# A nanobody against a Caulobacteraceae lipo-like protein

The target was a lipo-like protein from Caulobacteraceae, and the sequence used may represent a single domain of it. The site lay across a patch of strands and the loops beside it.

Target sequence: MQPPAGTAEVTGSVIYRERIMLAPPGVVTVTLADTSPMDAPAKVIATQVISDVRAPPINFKLAYDPAKIIPNHTYSVSARIEVDGKLRFITDTHTPVITRGAPTHVEMIAVGVPQT

Starting nanobody (VHH): EVQLVESGGGLVQAGDSLRLSCTASGRSVSDYLVAWFRQAPGKEREFVSVIYLALRRTDYADSVRGRFSISADSAKNTVYLQMNSLKPEDTAVYYCAVSELSLGIRFIRTGKGAHWGQGTQVTVSS

Predicted complex (target, then binder):
């Protein structure tokens, strides 16, 4: 049994390439998940919800228990940006973190969701 | 919790067409990346096609590009795989899978973090 010495963090930022301010302000949800299981959904490890977001960059900090990290697993971060409860931007690439040589500080680019 | 049911498999002759369906319950197919995989006897499961409804994107394995077409009917909560010009090499169990939108199209090709249906058999005779 190994008690936690403290928390570790995945940190970074989320941007989008569109030169727009969010009005009304957006809500960004950043998720750290174990994406290793075959035949099972990703397991969410940590989530940060960031309110009152008007423009990038959106800085985030996701705390996790390093004692619970399995070295041969794949861990990923991802982000969603909603405005008025509707999805506006979303990451669309896999961003590995923590294990298998992946960093714990990352920059993510979210792409715009097509308008109706 | 999402449940996936594949249907539309069967025995056909080379050159025929067949349409597979993947119907979801519990959640909307537009909330996911929805992909088709297949597994031939004695082979590893391989990626066939993916649809990312939210971003209006699709992709295909090279072996099926130009012959297979993926589409969706949101009113029926169903994703289709239209398979034209079928070959004996297309014989396999076909599986539907869903994964989180934010992980992206390239990651679903690995099959990791996905939820799977039961599969439907497609057999193409010469």
């Amino acid at each position: 049994m190994q008690p936690p010495a403290g928390t570790a963090e995945v940190t970074g930022s989320v941007i989008y390439r569109e030169r727009i301010m969010l009005a009304p302000p957006g809500v960004v949800t950043v998720t750290l998940a174990d994406t290793s299981p075959m035949d099972a959904p990703a397991k969410v490890i940590a989530t940060q919800v960031i309110s009152d977001v008007r423009a990038p960059p959106i800085n985030f900090k996701l705390a996790y228990d390093p004692a619970k990290i399995i070295p041969n697993h794949t861990y990923s971060v991802s982000a969603r940006i909603e405005v008025d409860g509707k999805l506006r931007f979303i990451t669309d690439t896999h961003t590995p973190v923590i294990t298998r040589g992946a960093p714990t500080h990352v920059e993510m680019i979210a792409v715009g969701v097509p308008q109706t | 919790e999402v449940q996936l049911v594949e249907s539309g498999g069967g025995l056909v002759q080379a050159g025929d067409s067949l349409r597979l369906s993947c119907t979801a319950s519990g959640r909307s197919v537009s909330d996911y990346l929805v992909a088709w995989f297949r597994q031939a006897p004695g082979k590893e499961r391989e990626f066939v096609s993916v649809i990312y409804l939210a971003l209006r994107r699709t992709d295909y394995a090279d072996s099926v590009r130009g012959r297979f077409s993926i589409s969706a009917d949101s009113a029926k909560n169903t994703v289709y795989l239209q398979m034209n010009s079928l070959k004996p090499e297309d014989t396999a169990v076909y599986y539907c899978a869903v994964s989180e939108l934010s992980l992206g199209i390239r990651f679903i090709r690995t099959g990791k973090g996905a939820h799977w249906g039961q599969g439907t058999q497609v057999t193409v005779s010469s």

Residues are numbered sequentially along each chain, not by an antibody scheme. Every structure and binding effect here came from a prediction model, not a laboratory test.

On the target, the site included the Thr35–Ala42 loop, the stretch from Ile90 to His94, nearby Ser78 and Leu87, and the tail from Val111 to Thr116. The binder's CDR3 covered the loop and that middle stretch, while CDR2 reached toward the tail. Binder Arg45 and Arg57 formed salt bridges with target Asp39 and Asp92, respectively.

## CDR3 and the edge of CDR2

Step 1 introduced G111K and G113M, and was flagged as probably much looser than the running best, then the starting design. In CDR3, Gly111 had grazed target Pro37 and Met38, while Gly113 made backbone hydrogen bonds with target Pro37 and Ala42. The variant could not be placed confidently. Glycine allows close approach and unusual backbone angles, so long side chains may have disrupted the fit, though either change could have been responsible.

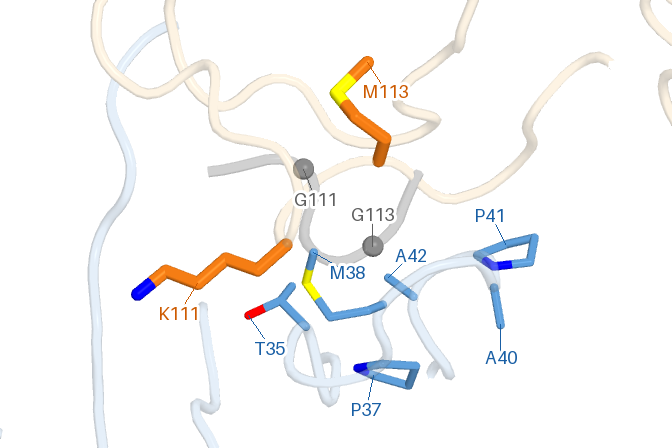
G111K and G113M laid onto the earlier pose near target Pro37, Met38 and Ala42, with old side chains gray, new ones orange and target residues blue. These views use one predicted model apiece and draw its polar contacts as dashes; the text counts only contacts that most of the models share.

With S102K and F107L in step 2, predicted affinity fell sharply. Binder Ser102 had hydrogen-bonded to target Ser78, rested against Ile90 and bonded through its backbone to Thr91. Binder Phe107 had covered target Thr35 and His94. No reliable pose emerged. Lysine may have been too long for its space, or leucine a poor substitute for the flat ring.

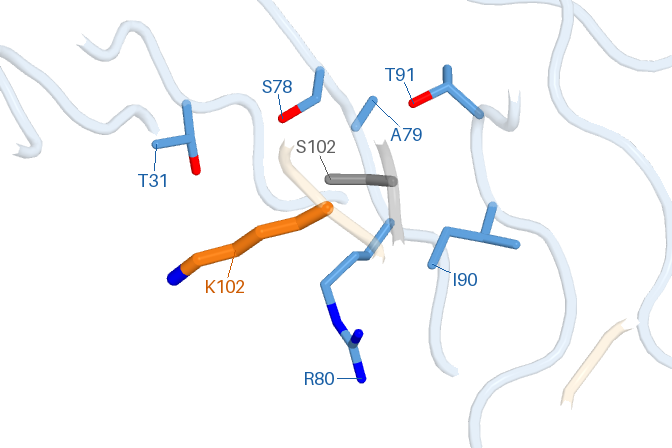
S102K laid onto the earlier pose near target Ser78, Arg80, Ile90 and Thr91.

Judged against the running best, R56I in step 3 made essentially no difference to predicted binding. In CDR2, isoleucine lay against target Pro114 just as arginine had, suggesting that this contact needed some hydrocarbon surface but no charge. The change was not kept.

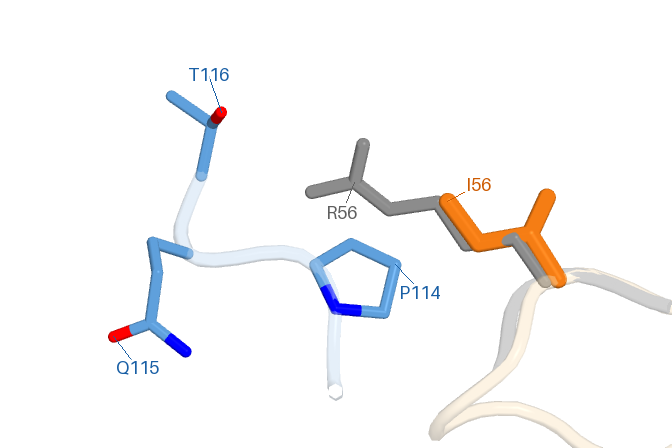
R56I beside target Pro114, Gln115 and Thr116.

Step 4, L101R, came out as probably looser than the running best. Binder Leu101 had made a hydrophobic contact with target Ile90, and with arginine the pose became uncertain. A charged group plausibly suited this nonpolar spot poorly, especially with target Arg80 nearby.

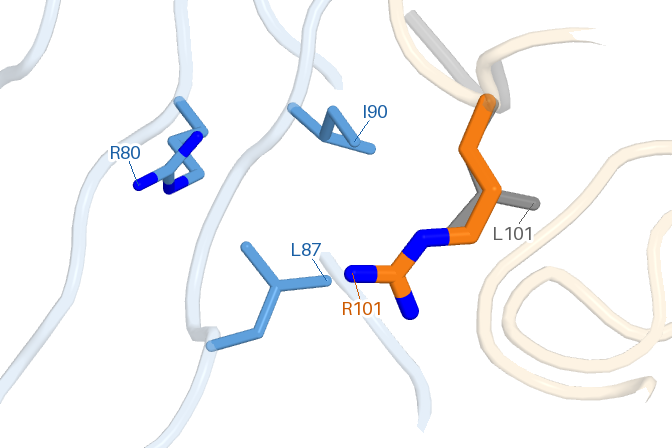
L101R near target Arg80, Leu87 and Ile90.

When the binder carried L103A in step 5, its expected affinity dropped. Leu103 had leaned on target Thr35 and shared a backbone hydrogen bond with His94. The alanine variant had no dependable pose. Since alanine can make the same backbone bond, the missing side-chain bulk was the likelier cause.

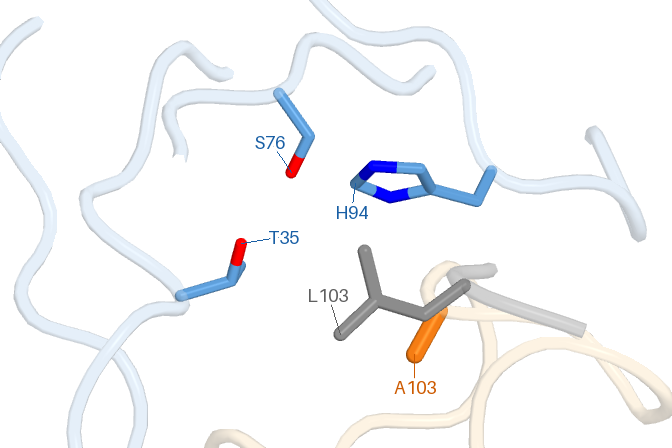
L103A near target Thr35, Ser76 and His94.

In step 6, R56Y with L103D conferred greatly diminished binding in the model. Binder Arg56 had touched target Pro114, and Leu103 had met Thr35 and His94, but the variant's placement was unresolved. Aspartate is short and costly to bury, which fitted the idea that position 103 needed hydrophobic bulk. The tyrosine's share was unknown.

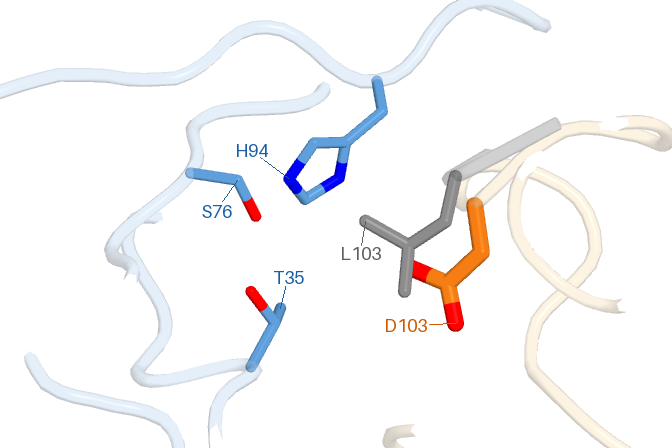
L103D near target Thr35, Ser76 and His94.

Step 7 made S102H alone and was flagged as probably looser. The serine's contacts with target Ser78, Ile90 and Thr91 gave way to an uncertain pose. Histidine can also hydrogen-bond, so its size seemed the more likely problem, echoing the lysine of step 2.

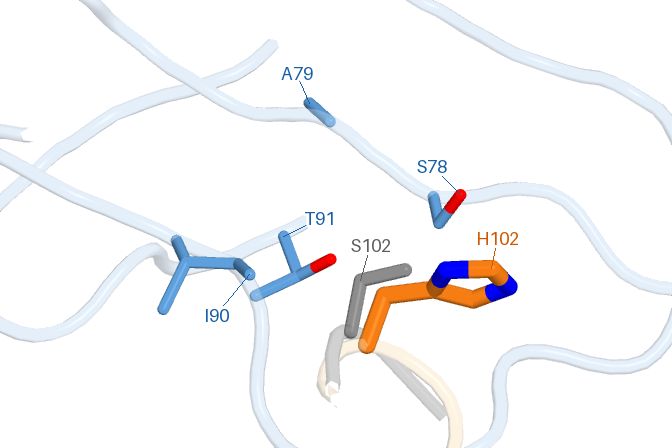
S102H among target Ser78, Ala79, Ile90 and Thr91.

## CDR2 and the Thr35–Ala42 loop

With Y52H in step 8, predicted affinity rose substantially. In CDR2, Tyr52 had only brushed target Ile90, Thr91 and Asp92, and histidine brushed Ile90 alone. Elsewhere, binder Leu55 gained contact with target Ile90 and binder Arg56 with Thr116, while Leu103 lost its backbone bond to target His94. The smaller ring may have let CDR2 settle closer, but the contacts did not clearly explain so large a gain. This design became the running best.

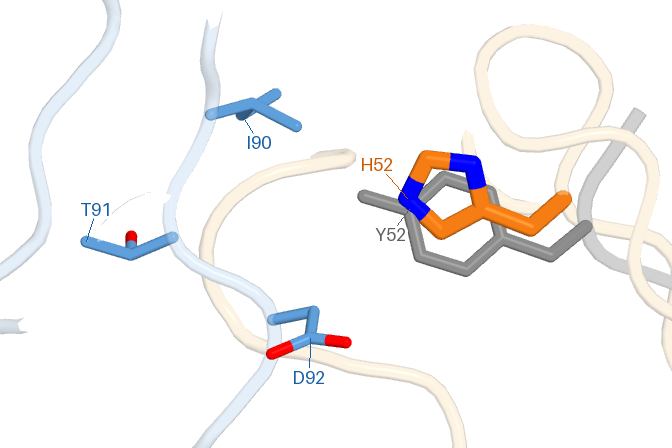
Y52H beside target Ile90, Thr91 and Asp92.

Against that design, A54R with A114Y in step 9 conferred improved predicted binding. Binder Ala54 had scarcely reached target Leu87, Val113 and Pro114. Arginine lay against Leu87, although its charge came close to that of target Arg80. In CDR3, Ala114's backbone bond to target Ala40 was replaced by tyrosine packing across Asp39, Ala40 and Pro41.

Binder Glu100 and Lys112 gained hydrogen bonds to the target backbone at Ala42 and Pro37, respectively, and Leu103 recovered its bond to His94. Binder Gly113 lost its bonds to Pro37 and Ala42, and Arg56 its packing on Thr116. Either larger side chain could have helped by covering more surface, and both were carried forward.

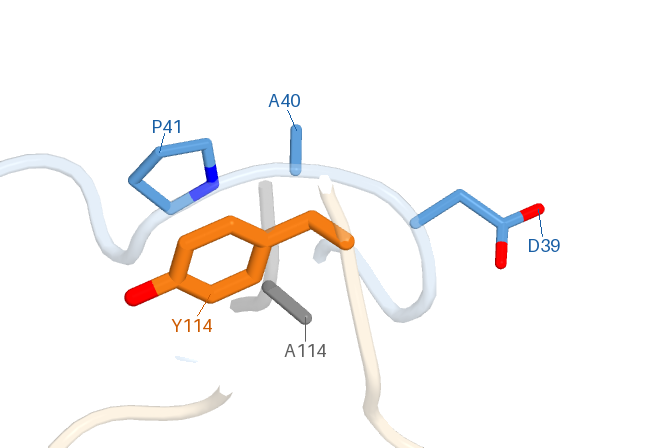
A114Y beside target Asp39, Ala40 and Pro41.

Step 10 paired K112A with G113S and was flagged as probably looser than the running best. Binder Lys112 had hydrogen-bonded to the target backbone at Pro37 and Ala40 and lain along Met38, whereas alanine only skimmed the loop. Ser113 traded glycine's backbone bond with Met38 for bonds to Thr35 and Pro37 and contact with Ala42. Binder Glu100 lost its bond to Ala42. The serine's new contacts apparently did not offset the losses.

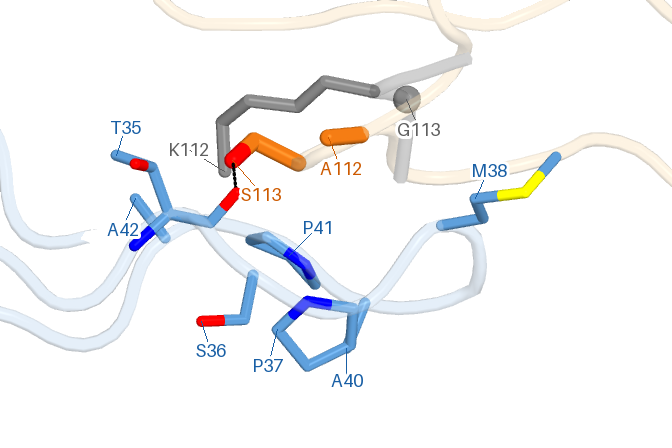
G113S and K112A along target Thr35, Pro37, Met38 and Ala42, with the old binder laid onto the new pose.

When R56H and L101A were combined in step 11, expected affinity fell steeply. Histidine kept the contact with target Pro114 but lacked the hydrogen bond that Arg56 by then made to the Thr116 backbone. Ala101 hardly reached target Ile90, where leucine had packed. Binder Glu100 and Lys112 also lost their bonds to the target loop, although Gly113 and Tyr114 gained backbone bonds there. Steps 3 and 4 made position 101 the stronger suspect, without settling the question.

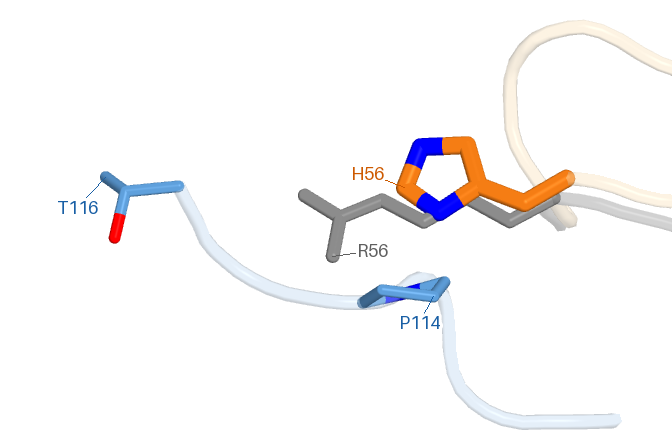
R56H beside target Pro114 and Thr116.

Judged against the running best, K112W in step 12 diminished predicted binding. Tryptophan kept the hydrogen bond to target Pro37 and packed against Met38 and Ala42, but lacked lysine's bond to Ala40. Binder Glu100 again lost its bond to Ala42. Lysine's flexible chain and amino group probably served these backbone carbonyls better than a rigid ring did.

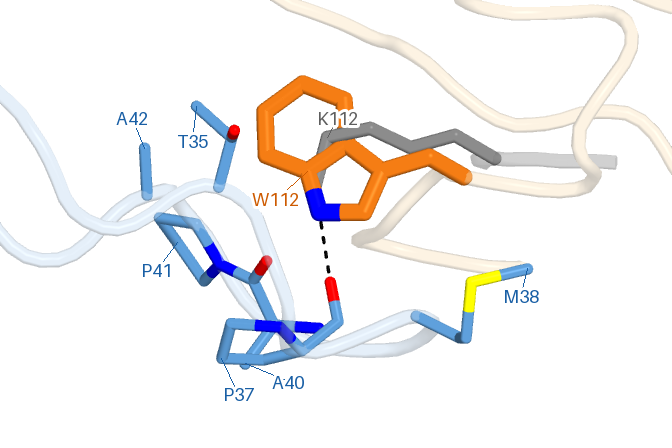
K112W near target Pro37, Met38, Ala40 and Ala42.

## CDR3 around target Ile90 and Pro41

Step 13, L101P with S102L, was flagged as probably much looser. Both original residues had touched target Ile90, with the serine also bonding to Ser78 and Thr91, and the variant found no convincing pose. Proline may have distorted the backbone, while leucine put another bulky group at position 102.

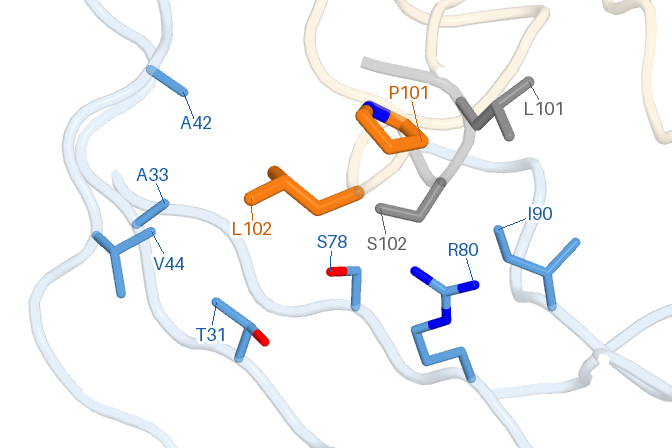
S102L and L101P near target Ser78, Arg80 and Ile90.

With V29I and S102G in step 14, predicted affinity rose. Position 29, in CDR1, made no lasting target contact as either residue. Gly102 gave up serine's contacts with target Ser78 and Ile90 but kept the backbone bond to Thr91. Binder Arg57 gained packing on target Val111 and binder Ile105 on Asp92, and Arg54 no longer sat close to target Arg80. Removing the side chain may have allowed a closer fit, though an indirect effect of Ile29 could not be excluded. Both changes entered the running best.

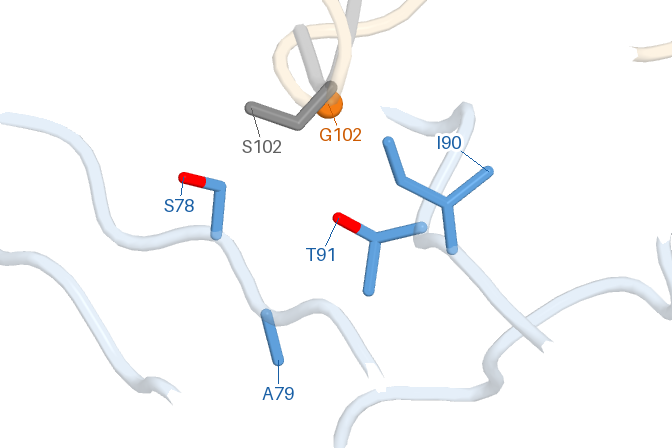
S102G beside target Ser78, Ala79, Ile90 and Thr91.

In step 15, E100K conferred sharply diminished binding in the model. Binder Glu100 had rested on target Pro41 and Ala42 and hydrogen-bonded to the Ala42 backbone. With lysine, no trustworthy pose remained. A carboxylate can accept a hydrogen bond from a backbone amide, which lysine's amino group cannot, and this may explain the loss.

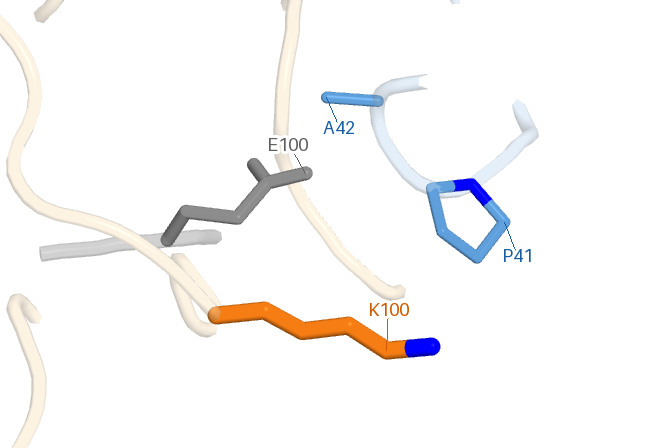
E100K beside target Pro41 and Ala42.

Step 16 combined G104Y with Y114T and came out as probably far looser than the running best. Binder Gly104 had lightly touched target Asp92, Thr93 and His94, and Tyr114 had covered Ala40 and Pro41. The variant's position was uncertain. Crowding at 104, loss of the ring at 114, or both could have accounted for it.

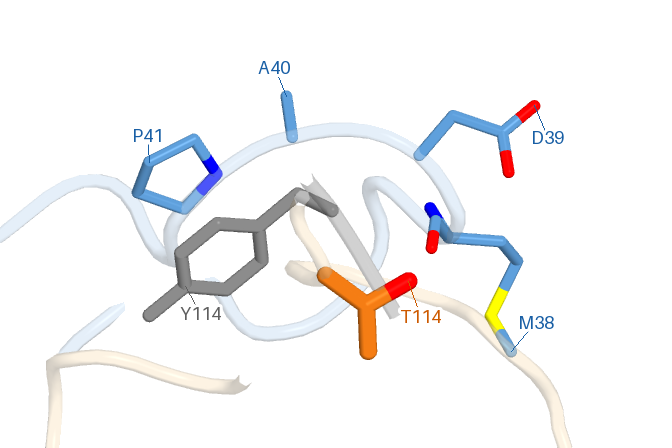
Y114T laid onto the earlier pose near target Met38, Asp39, Ala40 and Pro41.

## The whole interface

The best design came from step 14 and carried V29I, Y52H, A54R, S102G and A114Y. It was predicted to bind far better than the start, with a confidently modelled interface.

Final sequence: EVQLVESGGGLVQAGDSLRLSCTASGRSISDYLVAWFRQAPGKEREFVSVIHLRLRRTDYADSVRGRFSISADSAKNTVYLQMNSLKPEDTAVYYCAVSELGLGIRFIRTGKGYHWGQGTQVTVSS

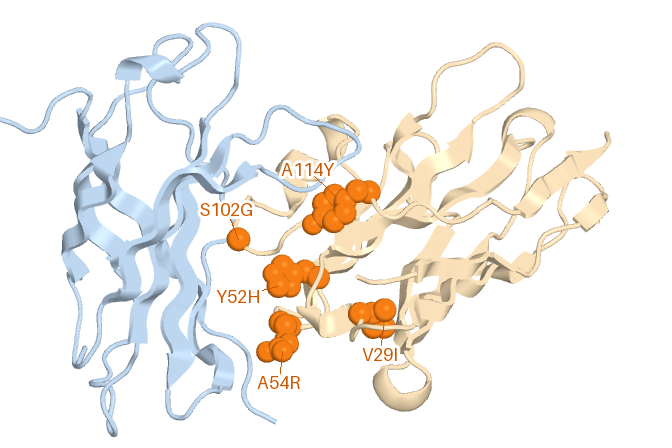
The final complex, with the target pale blue, the binder pale orange and the side chains that differ from the start as orange spheres.

The predictions favored a CDR3 with hydrophobic leucines at 101 and 103, against target Ile90 and Thr35, and a very small residue at 102 whose backbone bonded to Thr91. Along the target's Pro37–Ala42 stretch, they favored binder Glu100 and Lys112 as partners for the exposed backbone. In CDR2, histidine was much preferred to tyrosine at 52, while 56 tolerated isoleucine in the starting design.

Arg54 on target Leu87 and Tyr114 on Pro41 were supported only as a pair. Phe107 and the glycines at 104, 111 and 113 looked worth keeping, though none was changed alone. The salt bridges from binder Arg45 and Arg57 persisted but were never tested. The models argued against bulk at 102, shortened or charged side chains at 101 and 103, charge reversal at 100, and a large ring at 112.